Client: The target is the MO25-like protein At5g47540, possibly just one domain of it: MLLDRSNSAVMTRYVSSRDNLMILMNLLRESSKSIQIEAFHVFKLFAANQHKPLDIVSILVANRSKLLRLFADFKLDKEDEQFEADKAQVVREIATLEPKEGP

The starting binder is a nanobody, numbered sequentially along its chain: QVQLQESGGGLVQAGGSLRLSCAASGSISNSNFLGWYRQAPGKQRELVAAILFFGITLYANSVKGRFTISRDNAANTVYLQMNSLKPEDTAVYYCNVRRIGPGGEIEDYWGQGTQVTVSS

Structure prediction before any mutation:
């Protein structure tokens, strides 16, 4: 549908926004597990963006340890293979993300 | 700088519906987060529903399918449509607006709350 293409372009803009990422990381710290799960599913889109702007990369790298600790503590009450697979993929992306700087 | 006032609460029988409104004294069109929280007696305040960027909505599992959050930017108002109400939905409901200021700080605004009471 035409809306799907338009939504994809707008979604790419949103996952490139520093302000949106900061609000979302704030929501990942909510005490409600169901809200944390919902926020995590949105956060996955930031992690999966293959064209991350430098400020997004900088924020993720600067918060790497905090994010990895949060995800290590983040478990569902019920077994959910897809959730654990998604979490593992996000953890790998965050853990291996490199600042745009090198020899 | 933004004042929020909730309305639409009250007493309703289980299975009934209520629509909460949150009127803002200023524009909410630049807000990164529009949300409804609730706090039952003796419990911590919990996020019930939120609108994020691009109209992405989040819902607590306990209200998913029954509650709908929406906004009217022209009216500077956020709504919570609550259907199929249960006694466990009894709480004070708070409107919350968050945005990132020019210096990168979170600007966090709360209303005074509106009581919702659901009788069995």
């Amino acid at each position: 549908m035409l809306l799907d293409r338009s939504n994809s372009a707008v979604m790419t803009r949103y996952v490139s926004s520093r302000d949106n990422l900061m609000i979302l990381m704030n929501l990942l710290r909510e005490s409600s597990k169901s809200i944390q799960i919902e926020a995590f599913h949105v956060f996955k889109l930031f992690a999966a963006n293959q064209h991350k702007p430098l400020d997004i990369v900088s924020i993720l790298v600067a918060n790497r340890s905090k994010l990895l600790r949060l995800f290590a503590d983040f478990k569902l009450d019920k077994e959910d293979e897809q959730f654990e697979a998604d979490k593992a993929q996000v953890v790998r992306e965050i853990a291996t993300l490199e600042p745009k700087e090198g020899p | 700088q933004v004042q929020l006032q909730e309305s639409g609460g009250g007493l309703v029988q289980a299975g009934g519906s209520l629509r909460l409104s949150c009127a803002a004294s200023g524009s909410i069109s630049n807000s990164n987060f529009l949300g409804w929280y609730r706090q039952a007696p003796g419990k911590q305040r919990e996020l019930v529903a939120a609108i994020l960027f691009f109209g992405i909505t989040l819902y607590a599992n306990s209200v998913k399918g029954r509650f709908t959050i929406s906004r009217d930017n022209a009216a500077n108002t956020v709504y919570l449509q609550m259907n199929s109400l249960k006694p466990e939905d009894t709480a004070v409901y708070y409107c919350n607006v968050r945005r990132i200021g020019p210096g990168g700080e979170i600007e966090d605004y709360w209303g005074q709350g509106t009581q919702v009471t659901v009788s069995s």

Which site are we discussing?

Consultant: A mostly helical surface toward the target's N-terminus. All structures and binding effects here are computed, not measured. Each step mutates the reference, the best binder so far. The starting reference has no reliable pose, so its contacts are unknown.

Client: Does the modelled binder get better or worse with asparagine 32 to tyrosine and phenylalanine 33 to threonine in CDR1, threonine 57 to alanine in CDR2, and arginine 98 to lysine in CDR3?

Consultant: Worse, by prediction. There is still no dependable pose to explain why.

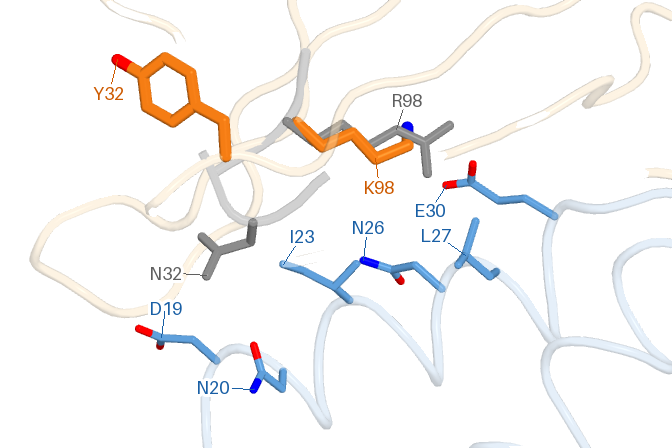
Arginine 98 to lysine and asparagine 32 to tyrosine near target Ile23, Asn26 and Glu30, with old side chains gray, new ones orange and target residues blue. Throughout, dashed lines are the polar contacts of just the one model drawn; the text counts only contacts that most of the models share.

Client: Is it predicted to bind better or worse after asparagine 32 to tyrosine, leucine 34 to arginine in CDR1, arginine 98 to lysine and glycine 101 to arginine in CDR3?

Consultant: Worse, the prediction says. Despite the added positive charge, its placement stays uncertain.

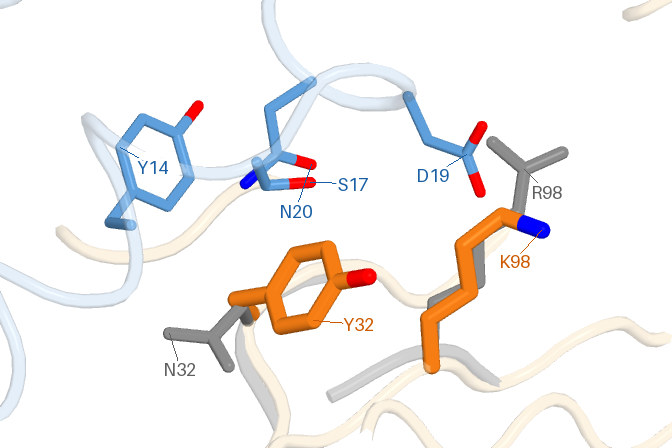
Asparagine 32 to tyrosine and arginine 98 to lysine near target Tyr14, Asp19 and Asn20, with the old binder overlaid.

Client: How is computed binding with phenylalanine 33 to leucine plus, in CDR2, phenylalanine 53 to glutamate, isoleucine 56 to valine and leucine 58 to serine?

Consultant: Predicted to be worse. All of these trim hydrophobic surface, but without a pose I cannot single one out.

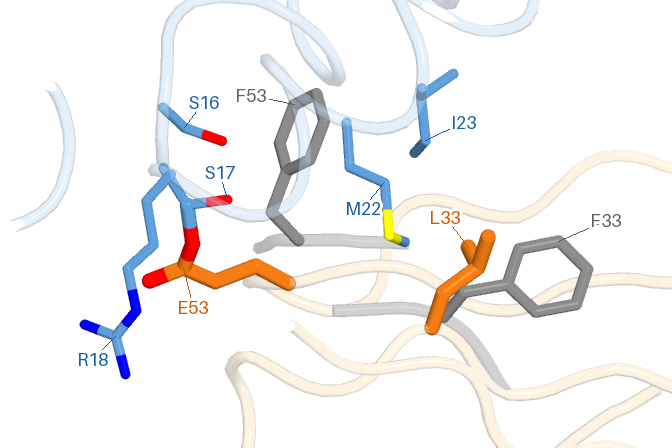
Phenylalanine 53 to glutamate and phenylalanine 33 to leucine near target Arg18, Met22 and Ile23, with the old binder overlaid.

Client: Would you expect phenylalanine 33 to glycine and, in CDR3, glycine 104 to leucine to help?

Consultant: No, I expect them to hinder engagement. Exchanging glycines can alter loop flexibility, though no trustworthy contacts emerge to support that.

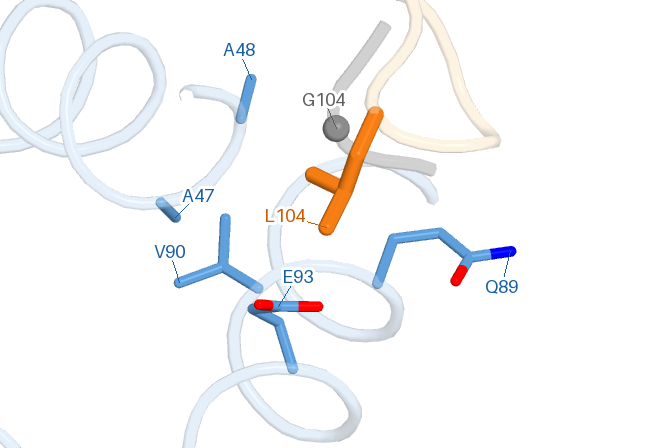
Glycine 104 to leucine near target Ala47, Gln89 and Glu93, with the old binder overlaid.

Client: Does isoleucine 56 to valine, with isoleucine 100 to leucine in CDR3, improve on the reference?

Consultant: No, this conservative pair is a predicted setback, with the pose still unresolved.

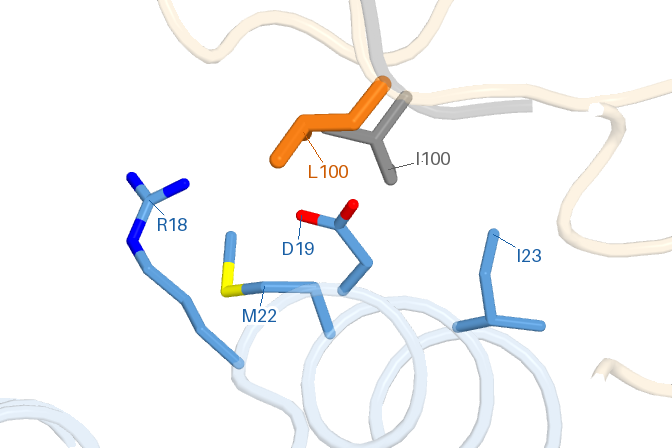
Isoleucine 100 to leucine near target Asp19, Met22 and Ile23.

Client: Does phenylalanine 53 to tyrosine alone make a better or worse predicted binder?

Consultant: Neither; it is predicted to stay comparable. Binder Tyr53 does rest against target Tyr14 and Asn20, but the extra hydroxyl brings no clear gain. We keep the starting reference.

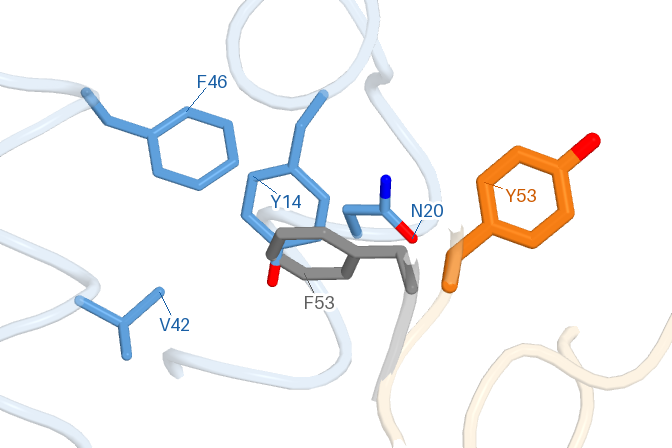
Phenylalanine 53 to tyrosine near target Tyr14 and Asn20.

Client: Is it expected to bind better or worse after phenylalanine 53 to arginine?

Consultant: Far better, by prediction, and this becomes the reference. Binder Arg53 lies against target Tyr14 in a credible pose. Arginine's flat, charged tip can pair favorably with an aromatic ring, which may matter here. Tyrosine reaches that ring too, however, so contact alone does not explain the gain.

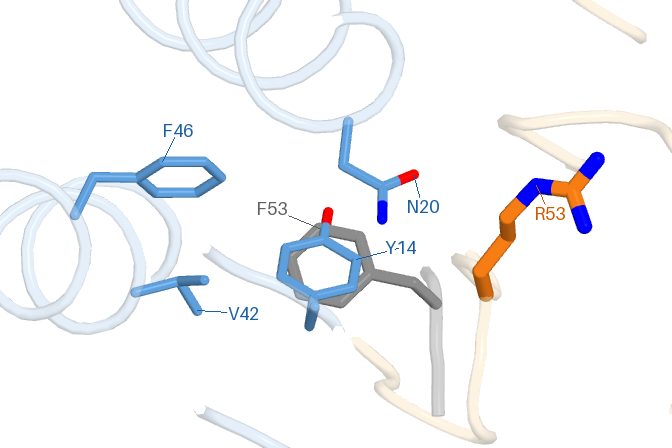
Phenylalanine 53 to arginine near target Tyr14 and Asn20.

Client: What about phenylalanine 54 to tyrosine in CDR2 with arginine 98 to leucine?

Consultant: Binder Phe54 sits against target Val10, Arg13 and Tyr14. Binder Arg98 touches target Ile23, hydrogen-bonds to Asn26 and forms a salt bridge with Glu30. Predicted binding becomes much worse, and the pose is lost. Leucine cannot make those polar bonds, though the new hydroxyl at 54 could also contribute.

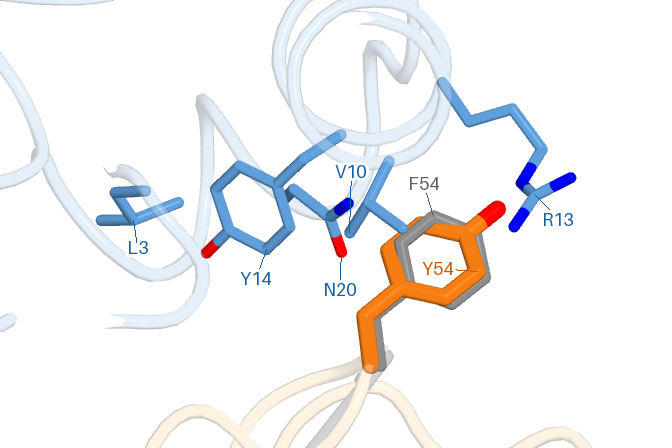
Phenylalanine 54 to tyrosine near target Val10, Arg13 and Tyr14.

Client: Would phenylalanine 33 to tryptophan, glycine 55 to serine in CDR2, arginine 98 to lysine and isoleucine 100 to leucine help?

Consultant: Besides the Arg98 contacts, binder Phe33 covers target Ile23 and Leu27, binder Gly55 grazes target Met1 and Leu2, and binder Ile100 nestles against target Asp19, Met22 and Ile23. The mutations should greatly hinder predicted engagement, leaving no reliable pose. Reshaping several side chains around target Ile23 may spoil the fit.

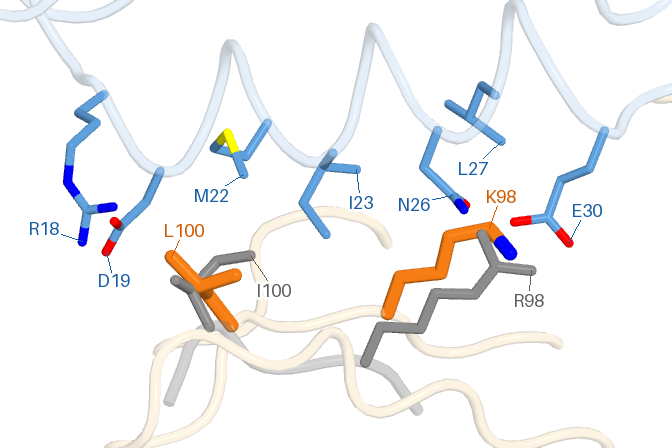
Arginine 98 to lysine and isoleucine 100 to leucine near target Asp19, Ile23 and Glu30.

Client: Is it an improvement to combine isoleucine 51 to methionine in CDR2, arginine 53 to serine, isoleucine 56 to valine and arginine 98 to tyrosine?

Consultant: Binder Ile51 has no lasting contact, binder Ile56 meets target Met11, Tyr14 and Val42, and both arginines sit as described. The prediction is a large step backward, without a settled pose. Losing Arg53 is a plausible cause, but it is not isolated.

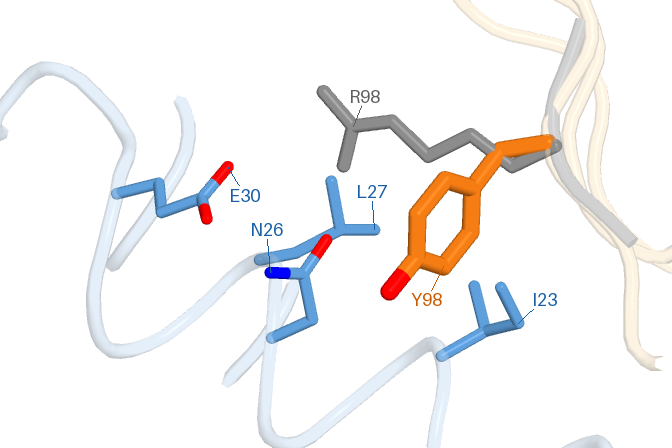
Arginine 98 to tyrosine near target Ile23, Asn26 and Glu30, overlaid on the earlier pose.

Client: Are leucine 58 to tyrosine and, in CDR3, isoleucine 106 to arginine expected to make a better or worse binder?

Consultant: Binder Leu58 leans on target Glu38, and binder Ile106 on target Asn26. The result is a much worse predicted binder with no dependable placement. Both replacements are larger and may crowd these polar neighbors.

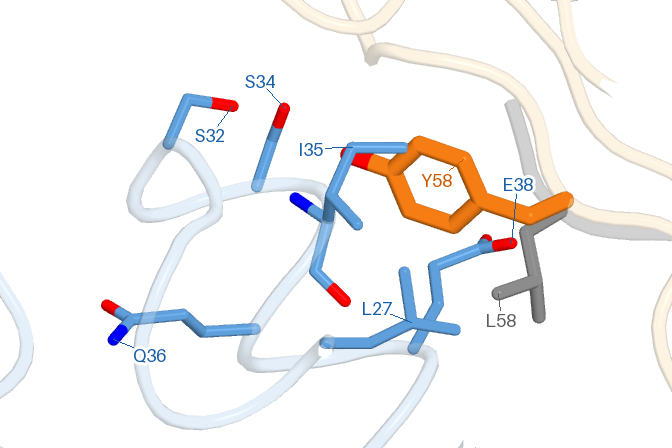
Leucine 58 to tyrosine near target Ile35 and Glu38, overlaid on the earlier pose.

Client: How is it predicted to bind after arginine 53 to leucine, leucine 58 to arginine, tyrosine 59 to leucine in CDR2, and isoleucine 100 to valine?

Consultant: Binder Tyr59 hydrogen-bonds through its backbone to target Glu38; the others touch target Tyr14, Glu38 and the Asp19 patch, respectively. Predicted binding is far worse, and the pose dissolves. Any attraction between arginine and Glu38 apparently cannot offset the other changes.

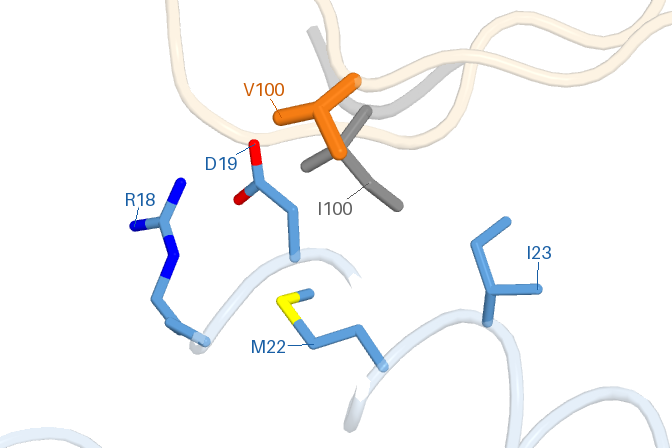
Isoleucine 100 to valine near target Asp19, Met22 and Ile23, overlaid on the earlier pose.

Client: Is modelled binding worse or better with asparagine 32 to histidine, phenylalanine 33 to serine, isoleucine 56 to phenylalanine and isoleucine 100 to arginine?

Consultant: Binder Asn32, Phe33 and Ile100 all touch target Ile23, while binder Ile56 lies by target Val42. Computed binding is much worse, with no clear pose. Serine may leave the hydrophobic Ile23 patch uncovered, and phenylalanine may be too bulky at 56.

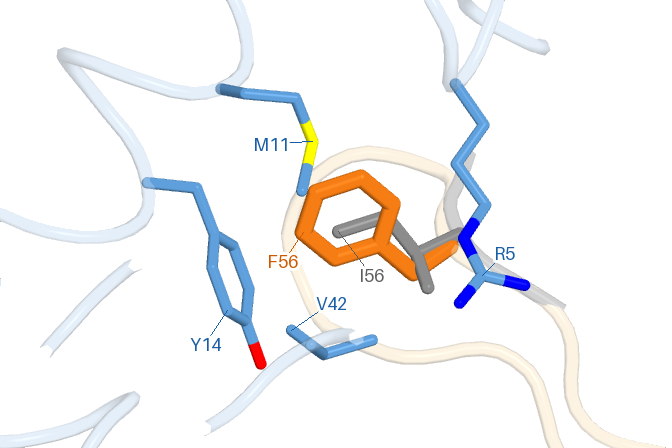
Isoleucine 56 to phenylalanine near target Met11, Tyr14 and Val42, overlaid on the earlier pose.

Client: Would you expect arginine 53 to phenylalanine and isoleucine 100 to leucine to help?

Consultant: These residues contact target Tyr14 and the Asp19 patch, respectively. I expect much poorer engagement, and the pose disappears. This undoes the arginine gain, which could suffice as an explanation, so leucine's own effect is unclear.

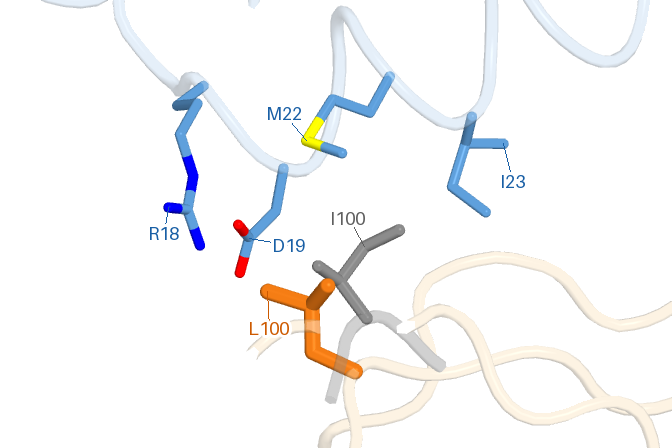
Isoleucine 100 to leucine near target Asp19, Met22 and Ile23, overlaid on the earlier pose.

Client: Does asparagine 32 to glycine with phenylalanine 54 to glutamate improve on the reference?

Consultant: Binder Asn32 touches target Ile23, and binder Phe54 touches target Val10, Arg13 and Tyr14. The pair is a predicted improvement and becomes the reference. Binder Glu54 keeps the Val10 and Tyr14 contacts and forms a salt bridge with Arg13, while binder Gly32 only brushes Ile23. Binder Arg53 gains a hydrogen bond to target Asn20, and binder Arg98 leaves Ile23. Charge pairing probably helps, though neither mutation appears alone.

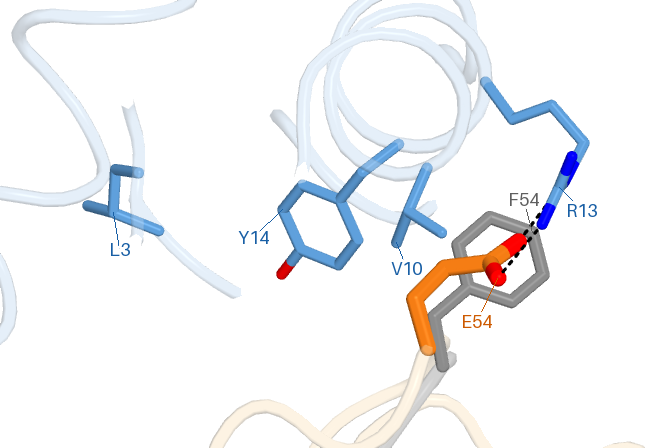
Phenylalanine 54 to glutamate near target Val10, Arg13 and Tyr14.

Client: Is the binder predicted to be better or worse with arginine 98 to lysine, isoleucine 100 to threonine, isoleucine 106 to leucine and aspartate 108 to alanine, all in CDR3?

Consultant: Binder Arg98 bonds to target Asn26 and Glu30, binder Ile100 covers target Asp19, Met22 and Ile23, binder Ile106 meets Asn26, and binder Asp108 has no steady partner. The variant is predicted to be better, and all its mutations carry forward.

Binder Thr100 now hydrogen-bonds to Asp19, binder Leu106 spans Ile23 and Asn26, and binder Ile56 gains target Leu3. Binder Lys98 only skims Ile23 and Asn26, and Ala108 stays uninvolved. The bonds from binder positions 98 and 37 to Glu30 vanish. The new contacts may outweigh those losses, but the credit is shared.

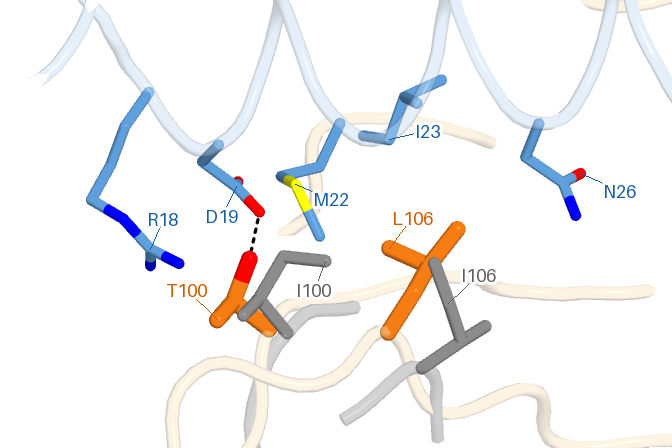
Isoleucine 100 to threonine and isoleucine 106 to leucine near target Asp19, Ile23 and Asn26.

Client: Which design is best overall?

Consultant: That last one, with a confident modelled interface and far better predicted binding than the start: QVQLQESGGGLVQAGGSLRLSCAASGSISNSGFLGWYRQAPGKQRELVAAILREGITLYANSVKGRFTISRDNAANTVYLQMNSLKPEDTAVYYCNVKRTGPGGELEAYWGQGTQVTVSS

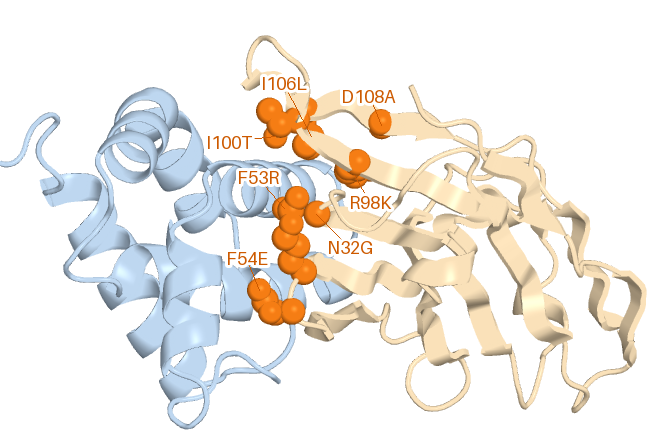
The final complex, with the target pale blue, the binder pale orange and side chains differing from the start as orange spheres.

Client: So what does this target want from a binder?

Consultant: Most clearly, the predictions favor arginine at binder position 53, against target Tyr14 and Asn20. With less certain individual credit, they favor glutamate at 54 facing target Arg13 and a small hydroxyl side chain at 100 facing target Asp19.

Hydrophobic binder residues supply the packing: Phe33 on target Ile23 and Leu27, Ile56 on Leu3, Tyr14 and Val42, Leu58 on Glu38, and Leu106 on Ile23 and Asn26. The binder's Gly104 backbone bonds to target Arg18. From its framework, Leu47 and Ala60 meet target Ile35, Asn61 bonds to Ser34, and Lys64 pairs with Glu38.

The predictions argue against replacing Arg53 and, more tentatively because those mutations come in groups, against altering Phe33 or resizing positions 56 and 58. A salt bridge to target Glu30 appears dispensable.